# Reading an antibody interface with ribosomal protein L24, one side chain at a time

The target was 50S ribosomal protein L24 from Flavobacteriales.

Target sequence: MSTIIIGNIHENIKCESFKDPETGRIRVRPLKGQGLPTNLLIECSSKERMAHLEGTKFITENVKVCKKTDGRVYLRAKDQKITKIM

Starting antibody Fv, numbered sequentially along each chain: VH: QVQLQQSGPRLVRPSQTLSLTCAISGDSITNEDFAWSWIRQSPSRGLEWLGRTHYYYIWSNDYAVSVKSRITVNPDTSRNQFTLQLNSVTPEDTALYYCARLDIVYLFLDIWGQGTLVTVSS VL: QSALTQPASVSGSPGQSITISCTGTSSDVGFLNLVSWYQQHPDKAPKVLLYEVSKRASGVSSRFSGSKSGNTASLTISGLQAEDQADYHCSSYTKSGTLVFGGGTKLTVL

Predicted structure:
Amino acid sequence: MSTIIIGNIHENIKCESFKDPETGRIRVRPLKGQGLPTNLLIECSSKERMAHLEGTKFITENVKVCKKTDGRVYLRAKDQKITKIM
Amino acid sequence: QVQLQQSGPRLVRPSQTLSLTCAISGDSITNEDFAWSWIRQSPSRGLEWLGRTHYYYIWSNDYAVSVKSRITVNPDTSRNQFTLQLNSVTPEDTALYYCARLDIVYLFLDIWGQGTLVTVSS
Amino acid sequence: QSALTQPASVSGSPGQSITISCTGTSSDVGFLNLVSWYQQHPDKAPKVLLYEVSKRASGVSSRFSGSKSGNTASLTISGLQAEDQADYHCSSYTKSGTLVFGGGTKLTVL
Repeated sequence: MSTIIIGNIHENIKCESFKDPETGRIRVRPLKGQGLPTNLLIECSSKERMAHLEGTKFITENVKVCKKTDGRVYLRAKDQKITKIM
Repeated sequence: QVQLQQSGPRLVRPSQTLSLTCAISGDSITNEDFAWSWIRQSPSRGLEWLGRTHYYYIWSNDYAVSVKSRITVNPDTSRNQFTLQLNSVTPEDTALYYCARLDIVYLFLDIWGQGTLVTVSS
Repeated sequence: QSALTQPASVSGSPGQSITISCTGTSSDVGFLNLVSWYQQHPDKAPKVLLYEVSKRASGVSSRFSGSKSGNTASLTISGLQAEDQADYHCSSYTKSGTLVFGGGTKLTVL
């Protein structure tokens, strides 16, 4: 289990879109094996993630570990940018 | 101990279709963590990536621009293998053909087949 | 024509360091950090040495190192040994989701 530190930057994170079963919205999560829990959501461009099919693979320049006011940990993509790679 | 075993004819006449098979052992072709690729090697062009197939919900394929109009990569889940079909071959398609597994997280080819030398000649 | 440019050959003596360059464009080598290097001995399939520019694949000696500046990536082999005599290929994932290779470099150990 990886240790997550608020404020840390993780480079070149590959991620995928999926449909959140609770809300029905398209979300983005990191692919496994990169030192990040796959249950963390990646904050990124809504336009870009909605422009592609569910399950599309993307890459970020980096993500920053962030925390919402309600305590939930999430990842923020630099410049909100994701780039489709597969 | 994942292994890729290639098979197929070594001589193909110009204008015909080149067909090769890559059988997978030790992993499943539907493993979403990997894509299944074809690469060829010739003295004049070195290594040349031709294309891949990847399973996630549905099958998706990507092909090199240079062969996109002539190539198909087909997965066969029942036999745990994938094929290369390259139509309308010319002597320029003479090469050593490899299949290889692509790690989709780190985007490198981690396991390669043994290679099949295919000659396109009258 | 290969998509990425490598020198056709390089040579070195045992114990020396050598560097092999791989030059592409902003759409491949310059697109993030998705460069890999493969070693190929005669009559063998290529074997990955480095991925993501500088990360060593499992079991690869620390004598192999990698770097990138702009659109040029480099493989450095230190402490050159006879068994390092092989062909070396760079590759890059591209912005369009394809994979491209360099033309290959023949390393001779003298």

Every structure and binding change described here was predicted by a computational model, and none was measured.

## Around the target's C-terminal strand

The first variant carried H:His54Glu in CDR-H2 (H: and L: mark the antibody's heavy and light chains, and target residues have no prefix). The histidine had rested against Met86, at the target's C-terminus. Predicted affinity for this variant was far lower than for its parent, the starting design. The model could not place it on the target with confidence, so there were no new contacts to inspect. A charged carboxylate was probably a poor substitute for a ring beside the nonpolar methionine, and the histidine stayed.

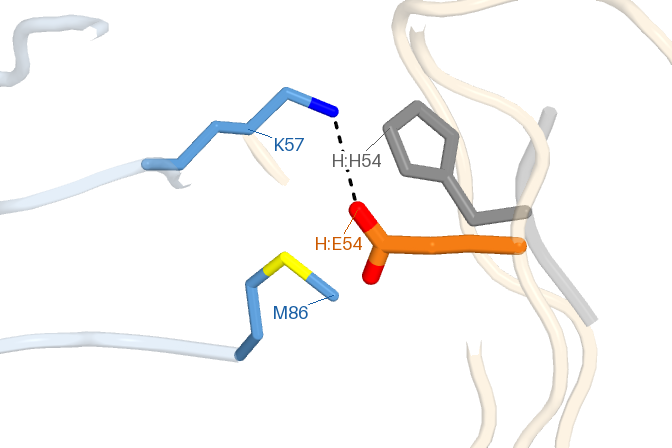
H:His54Glu with target Lys57 and Met86, showing the old side chain in gray, the new one in orange and the target's residues in blue. Here and below, any dashes link polar atoms that lie close in one sampled model; some don't hold up in repeat predictions, and the text doesn't count them.

L:Leu32Gly removed a CDR-L1 side chain that had packed against the target's Ile59 and Glu61. The change helped predicted binding, and this variant became the parent. The glycine only grazed Asn12 and Ile59, and L:Leu34 lost its contact with Ile59, but L:Phe31 now reached Ile85 and L:Tyr93 reached Met86. Having less bulk or a more flexible backbone here may have let those aromatic neighbors settle against the target.

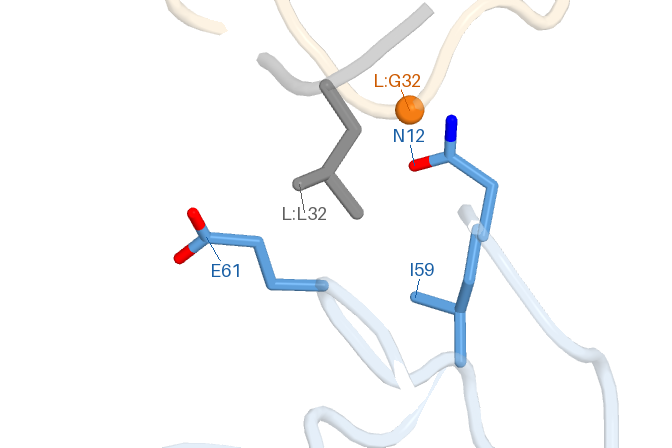
L:Leu32Gly with target Asn12, Ile59 and Glu61.

Back in CDR-H2, H:Arg52Trp replaced an arginine that lay against Met86. With the tryptophan in place, the antibody was modelled as a much weaker binder, and the mutation was dropped. No reliable bound arrangement emerged. Arginine can bend its long chain around a neighbor, whereas the broad, rigid indole may simply not have fitted.

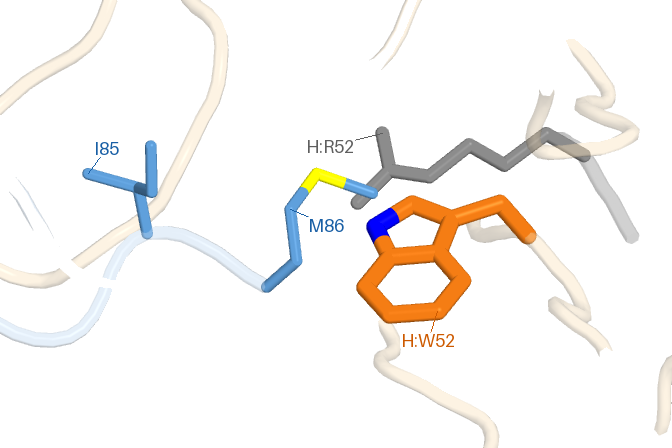
H:Arg52Trp beside target Ile85 and Met86.

L:Tyr93Phe took the hydroxyl off a CDR-L3 tyrosine that hydrogen-bonded to the backbone of Ile85 and packed against Ile85 and Met86. This was computed to be unfavorable for binding, so the tyrosine was kept. The phenylalanine still touched Met86 but lost both the bond and the packing at Ile85. Nearby, H:Arg52 picked up a hydrogen bond to the Ile85 backbone, while H:His54 came away from Met86. The hydroxyl seemed to anchor the ring in a way that this rearrangement could not replace.

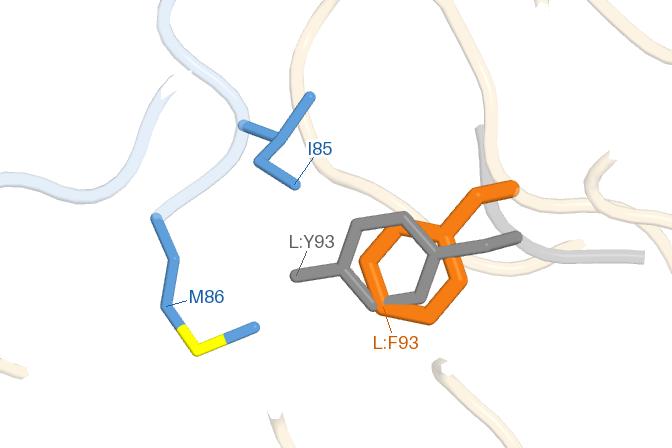
L:Tyr93Phe beside target Ile85 and Met86.

## The light chain at Ile59 and Lys14

L:Phe31Thr changed a CDR-L1 residue whose ring lay across Ile59, Thr83 and Ile85. Predicted affinity went down sharply, and the parent was retained. The model found no convincing way to dock the variant. A short, partly polar threonine probably could not cover the isoleucines as the ring had.

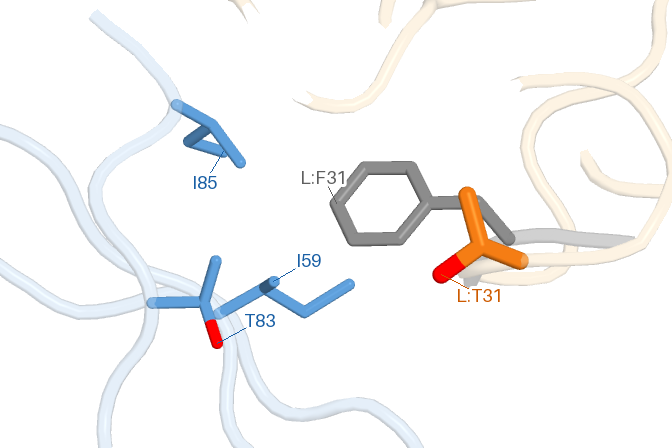
L:Phe31Thr laid onto the parent's pose, with target Ile59, Thr83 and Ile85.

L:Phe31Tyr added a hydroxyl to that same ring over Ile59, Thr83 and Ile85. The model estimated that it greatly diminished binding, and phenylalanine again stayed. This complex was also too uncertain to interpret. Aromatic character alone was evidently insufficient, perhaps because the site had neither room nor a hydrogen-bonding partner for a hydroxyl. Together, the two substitutions suggested a snug, nonpolar site.

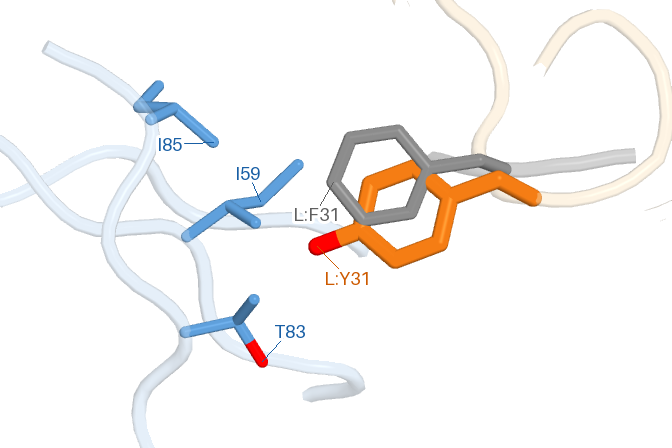
L:Phe31Tyr overlaid on the parent's pose, with target Ile59, Thr83 and Ile85.

In CDR-L2, L:Glu52Met replaced a glutamate that formed a salt bridge with Lys14. The variant's predicted affinity was lower than the parent's, and it was set aside. Methionine made only glancing contact with the lysine, although L:Asn33 gained a hydrogen bond to Asn12. That bond apparently did not make up for the lost charge pair.

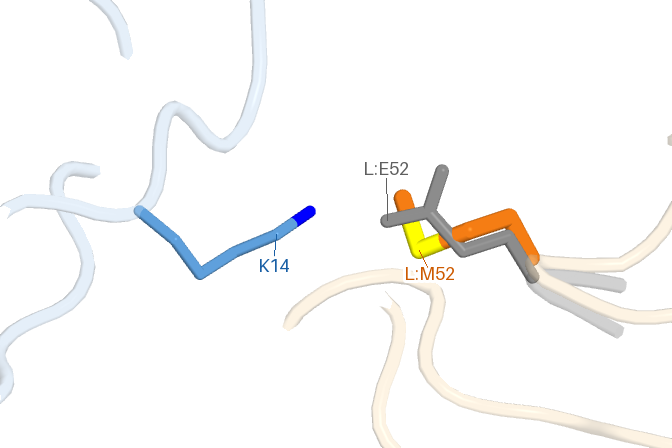
L:Glu52Met with target Lys14.

## The loops around Glu54, Gln34 and Asn12

H:Tyr57Leu altered a CDR-H2 residue that only brushed Glu54, in a target loop. The change helped binding in the model and was carried forward. Leucine packed against Glu54, while across the interface L:Tyr93 gave up its contact with Met86. The smaller, branched side chain may have fitted along the glutamate's methylene groups more easily than a flat ring could.

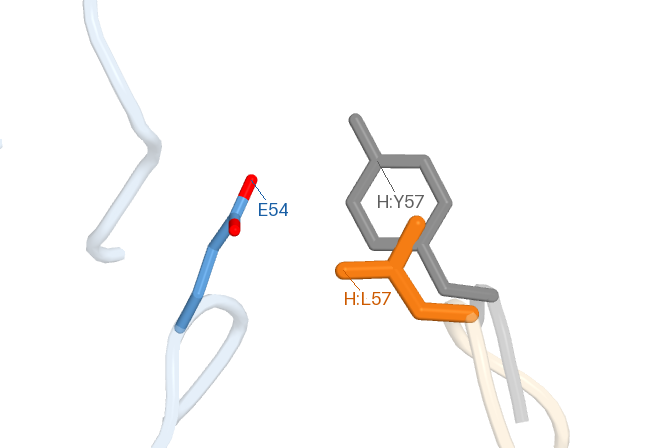
H:Tyr57Leu beside target Glu54.

H:Val105Lys fell in CDR-H3, where the valine nestled against Leu31 and Gln34 and used its backbone to hydrogen-bond to Lys14. Once lysine was introduced, the antibody became a far weaker predicted binder, so valine remained. Without a trustworthy structure the cause could only be inferred, but a long, positive side chain would be ill suited to a spot beside nonpolar Leu31 and the like charge of Lys14.

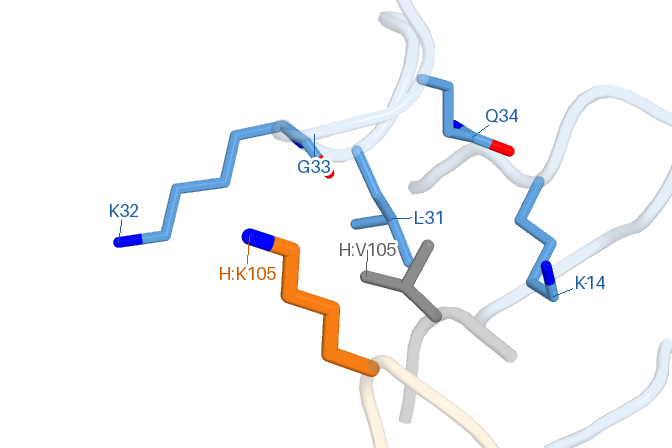
H:Val105Lys with target Lys14, Leu31, Lys32, Gly33 and Gln34.

L:Gly32Tyr revisited the CDR-L1 glycine that skimmed Asn12 and Ile59. It was predicted to be unfavorable for binding and was not kept. The tyrosine itself packed against Ile59 and Ile85 and hydrogen-bonded to the backbone of Lys84. However, L:Phe31 lost Ile59, H:Arg52 lost Met86, and the backbone bond from H:Val105 to Lys14 disappeared. Leucine and tyrosine had now both ranked below glycine, suggesting that a large residue here made its own contacts at the expense of the wider fit.

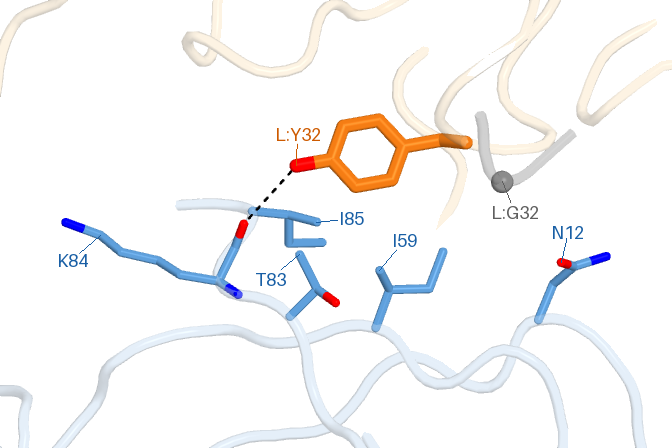
L:Gly32Tyr with target Asn12, Ile59, Thr83, Lys84 and Ile85.

## Along the rim of the interface

H:Thr30Asn changed a CDR-H1 residue that had no consistent contact with the target. Predicted affinity stayed about the same, and so the parent was unchanged. Asparagine did not engage the target either, which probably explained why this exchange of small polar residues mattered so little.

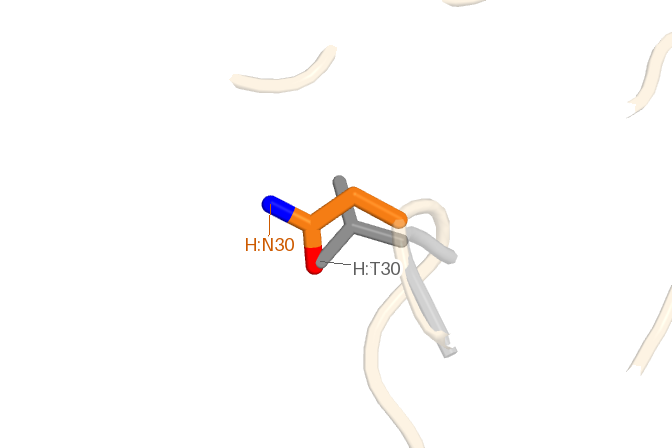
H:Thr30Asn, with no target residue close enough to be drawn.

In CDR-H2, H:Ile58Arg replaced an isoleucine that just reached Leu53. The model estimated that this boosted binding, and the variant became the new parent. Arginine packed against Leu53 and hydrogen-bonded to the backbone of Glu54. Its length likely allowed both, since it offers a hydrocarbon stretch for packing and a polar tip that can donate to a backbone carbonyl. No salt bridge to the glutamate's side chain appeared.

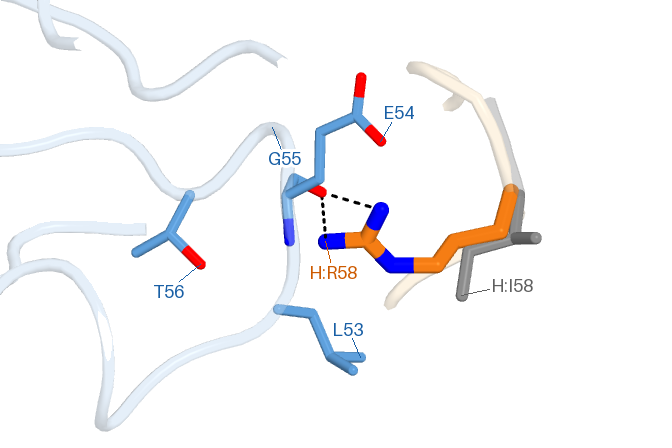
H:Ile58Arg with target Leu53, Glu54, Gly55 and Thr56.

L:Gly97Ala added a methyl group to a CDR-L3 position in faint contact with Ile85. The change was roughly neutral for predicted binding, and glycine stayed. Alanine did pack against Ile85, but with L:Phe31 and L:Tyr93 already there, it may have had little surface left to bury.

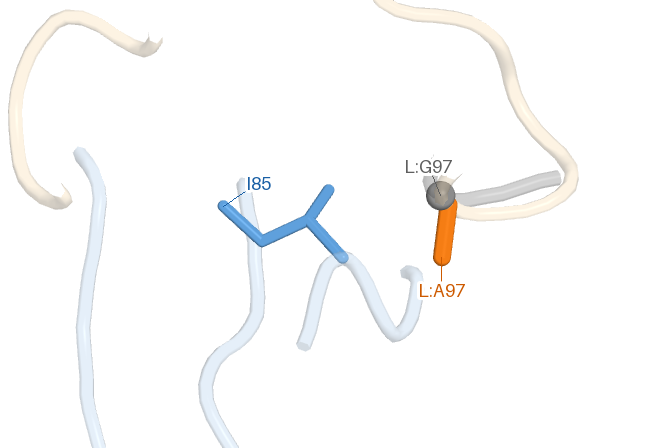
L:Gly97Ala beside target Ile85.

In the same loop, L:Lys95Ser shortened a lysine that lightly touched the target's Lys84. With serine in place, the modelled antibody bound neither appreciably more tightly nor more weakly, and the mutation was not adopted. Serine grazed Thr83 and Lys84, and H:Ile104 gained a contact with Lys57. Removing a positive charge near another can relieve repulsion, but these flexible lysines may already have kept their charges apart.

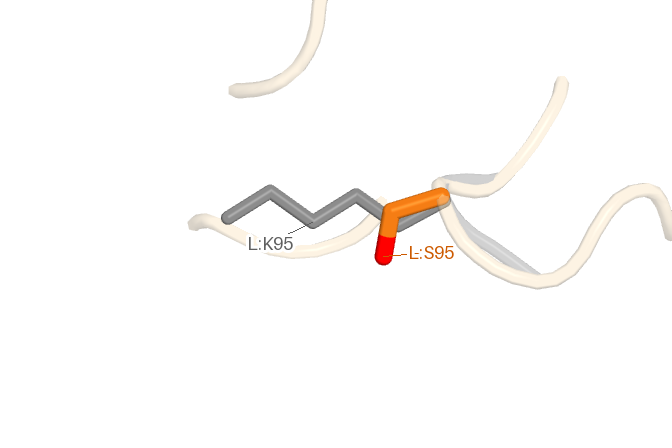
L:Lys95Ser, with no target residue near enough to be shown.

## The heavy chain around Gly55 and Lys57

H:Tyr56Thr replaced a CDR-H2 tyrosine that hydrogen-bonded to Glu16 and Arg29 and packed against Glu16, Gly55 and Lys57. The mutation was computed to be about neutral for binding, leaving the parent in place. Threonine kept only slight contact with Gly55 and Lys57. The contacts did not explain why so much could be lost at so little cost.

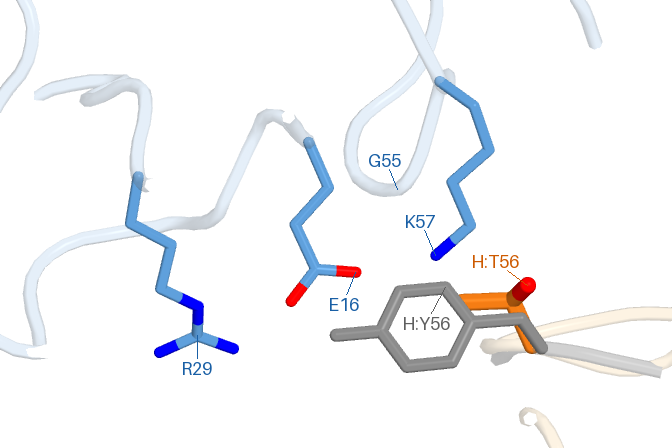
H:Tyr56Thr with target Glu16, Arg29, Gly55 and Lys57.

Next door, H:Leu57Ile exchanged the leucine lying against Glu54 for its isomer. Predicted affinity held roughly steady, and leucine was retained. Isoleucine also packed against Glu54, which suggested that a medium-sized aliphatic side chain suited the position wherever it branched.

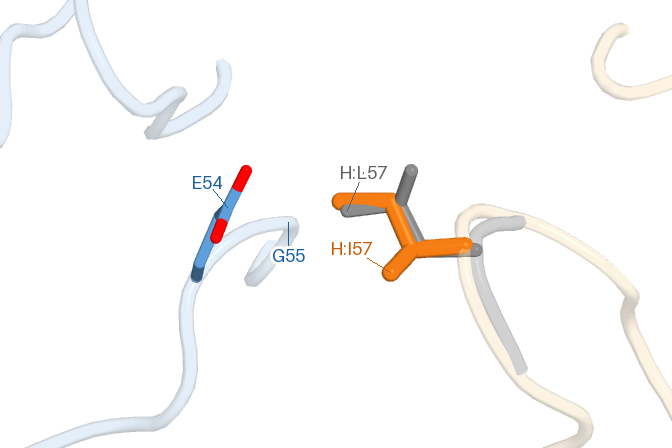
H:Leu57Ile with target Glu54 and Gly55.

H:Tyr56Asn put an amide in place of the tyrosine that reached Glu16, Arg29, Gly55 and Lys57. The model estimated that binding hardly changed, and the tyrosine stayed. Asparagine hydrogen-bonded to the backbone of Gly55, and H:Ile104 packed against Lys57. Those contacts might have compensated, but threonine had done about as well without them. More likely, the tyrosine contributed less than its appearance implied, perhaps because its hydrogen bonds merely replaced ones to water.

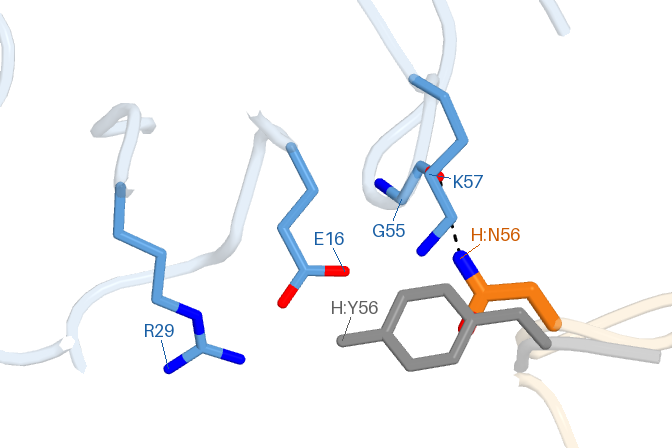
H:Tyr56Asn with target Glu16, Arg29, Gly55 and Lys57.

H:Ile104Leu moved the branch point of a CDR-H3 side chain that sat against Met86. The variant's predicted affinity was lower than the parent's, so isoleucine was kept. Leucine still touched Met86 and also reached Lys57, while H:Tyr56 lost its packing against that lysine. This trade did not clearly account for the result, given how replaceable the tyrosine had been. Isoleucine's branch close to the backbone may have supported the loop's shape or fitted Met86 more closely.

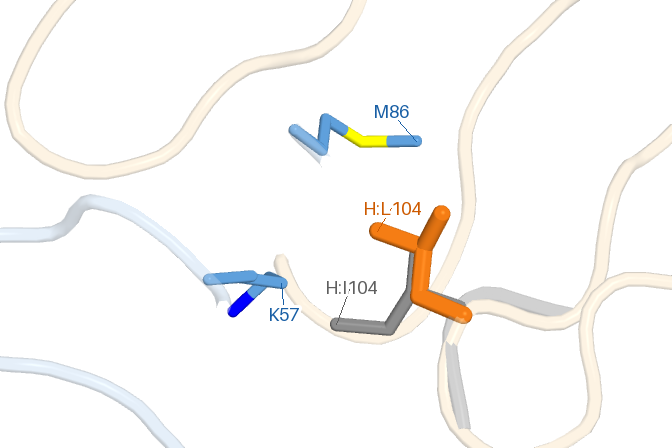
H:Ile104Leu with target Lys57 and Met86.

## The interface as a whole

The best design combined L:Leu32Gly/H:Tyr57Leu/H:Ile58Arg. It was predicted to bind far better than the starting antibody, and its interface was modelled with confidence.

Final sequence: VH: QVQLQQSGPRLVRPSQTLSLTCAISGDSITNEDFAWSWIRQSPSRGLEWLGRTHYYLRWSNDYAVSVKSRITVNPDTSRNQFTLQLNSVTPEDTALYYCARLDIVYLFLDIWGQGTLVTVSS VL: QSALTQPASVSGSPGQSITISCTGTSSDVGFGNLVSWYQQHPDKAPKVLLYEVSKRASGVSSRFSGSKSGNTASLTISGLQAEDQADYHCSSYTKSGTLVFGGGTKLTVL

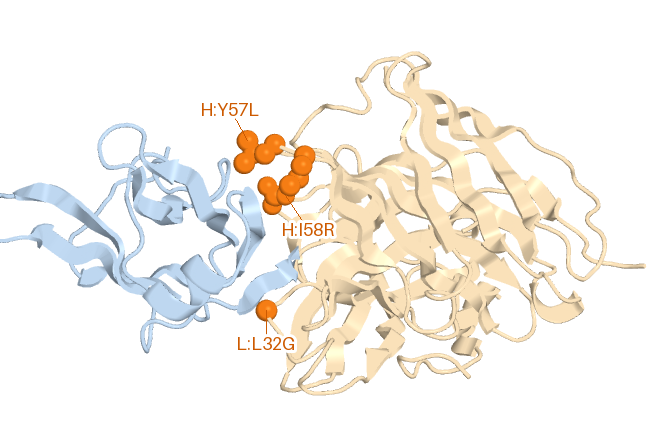
The whole final complex, with the target in pale blue, the antibody in pale orange and the side chains that differ from the start as orange spheres.

The predictions favored close, largely nonpolar packing over the target's Ile59, Ile85 and Met86. That meant phenylalanine at L:31, tyrosine at L:93 to bond to the Ile85 backbone, and H:Arg52, H:His54 and H:Ile104 around Met86. Near Lys14, they favored an acidic partner at L:52 and a compact, nonpolar valine at H:105. The final model also retained a salt bridge from H:Asp33 to Lys32 and a hydrogen bond from H:Tyr106 to the Gly33 backbone, though no variant tested either.

The predicted gains came from leaving room at L:32 with glycine and from engaging the Leu53–Glu54 loop, with leucine or isoleucine at H:57 and arginine at H:58. Positions H:30, H:56, L:95 and L:97 tolerated the substitutions tried. The model disfavored bulk at L:32, tryptophan at H:52, a negative charge at H:54, a positive charge at H:105 and loss of the acid at L:52. It also argued against assuming that a conservative swap is safe, since adding a hydroxyl at L:31, removing one at L:93 and moving a methyl group at H:104 each weakened predicted binding.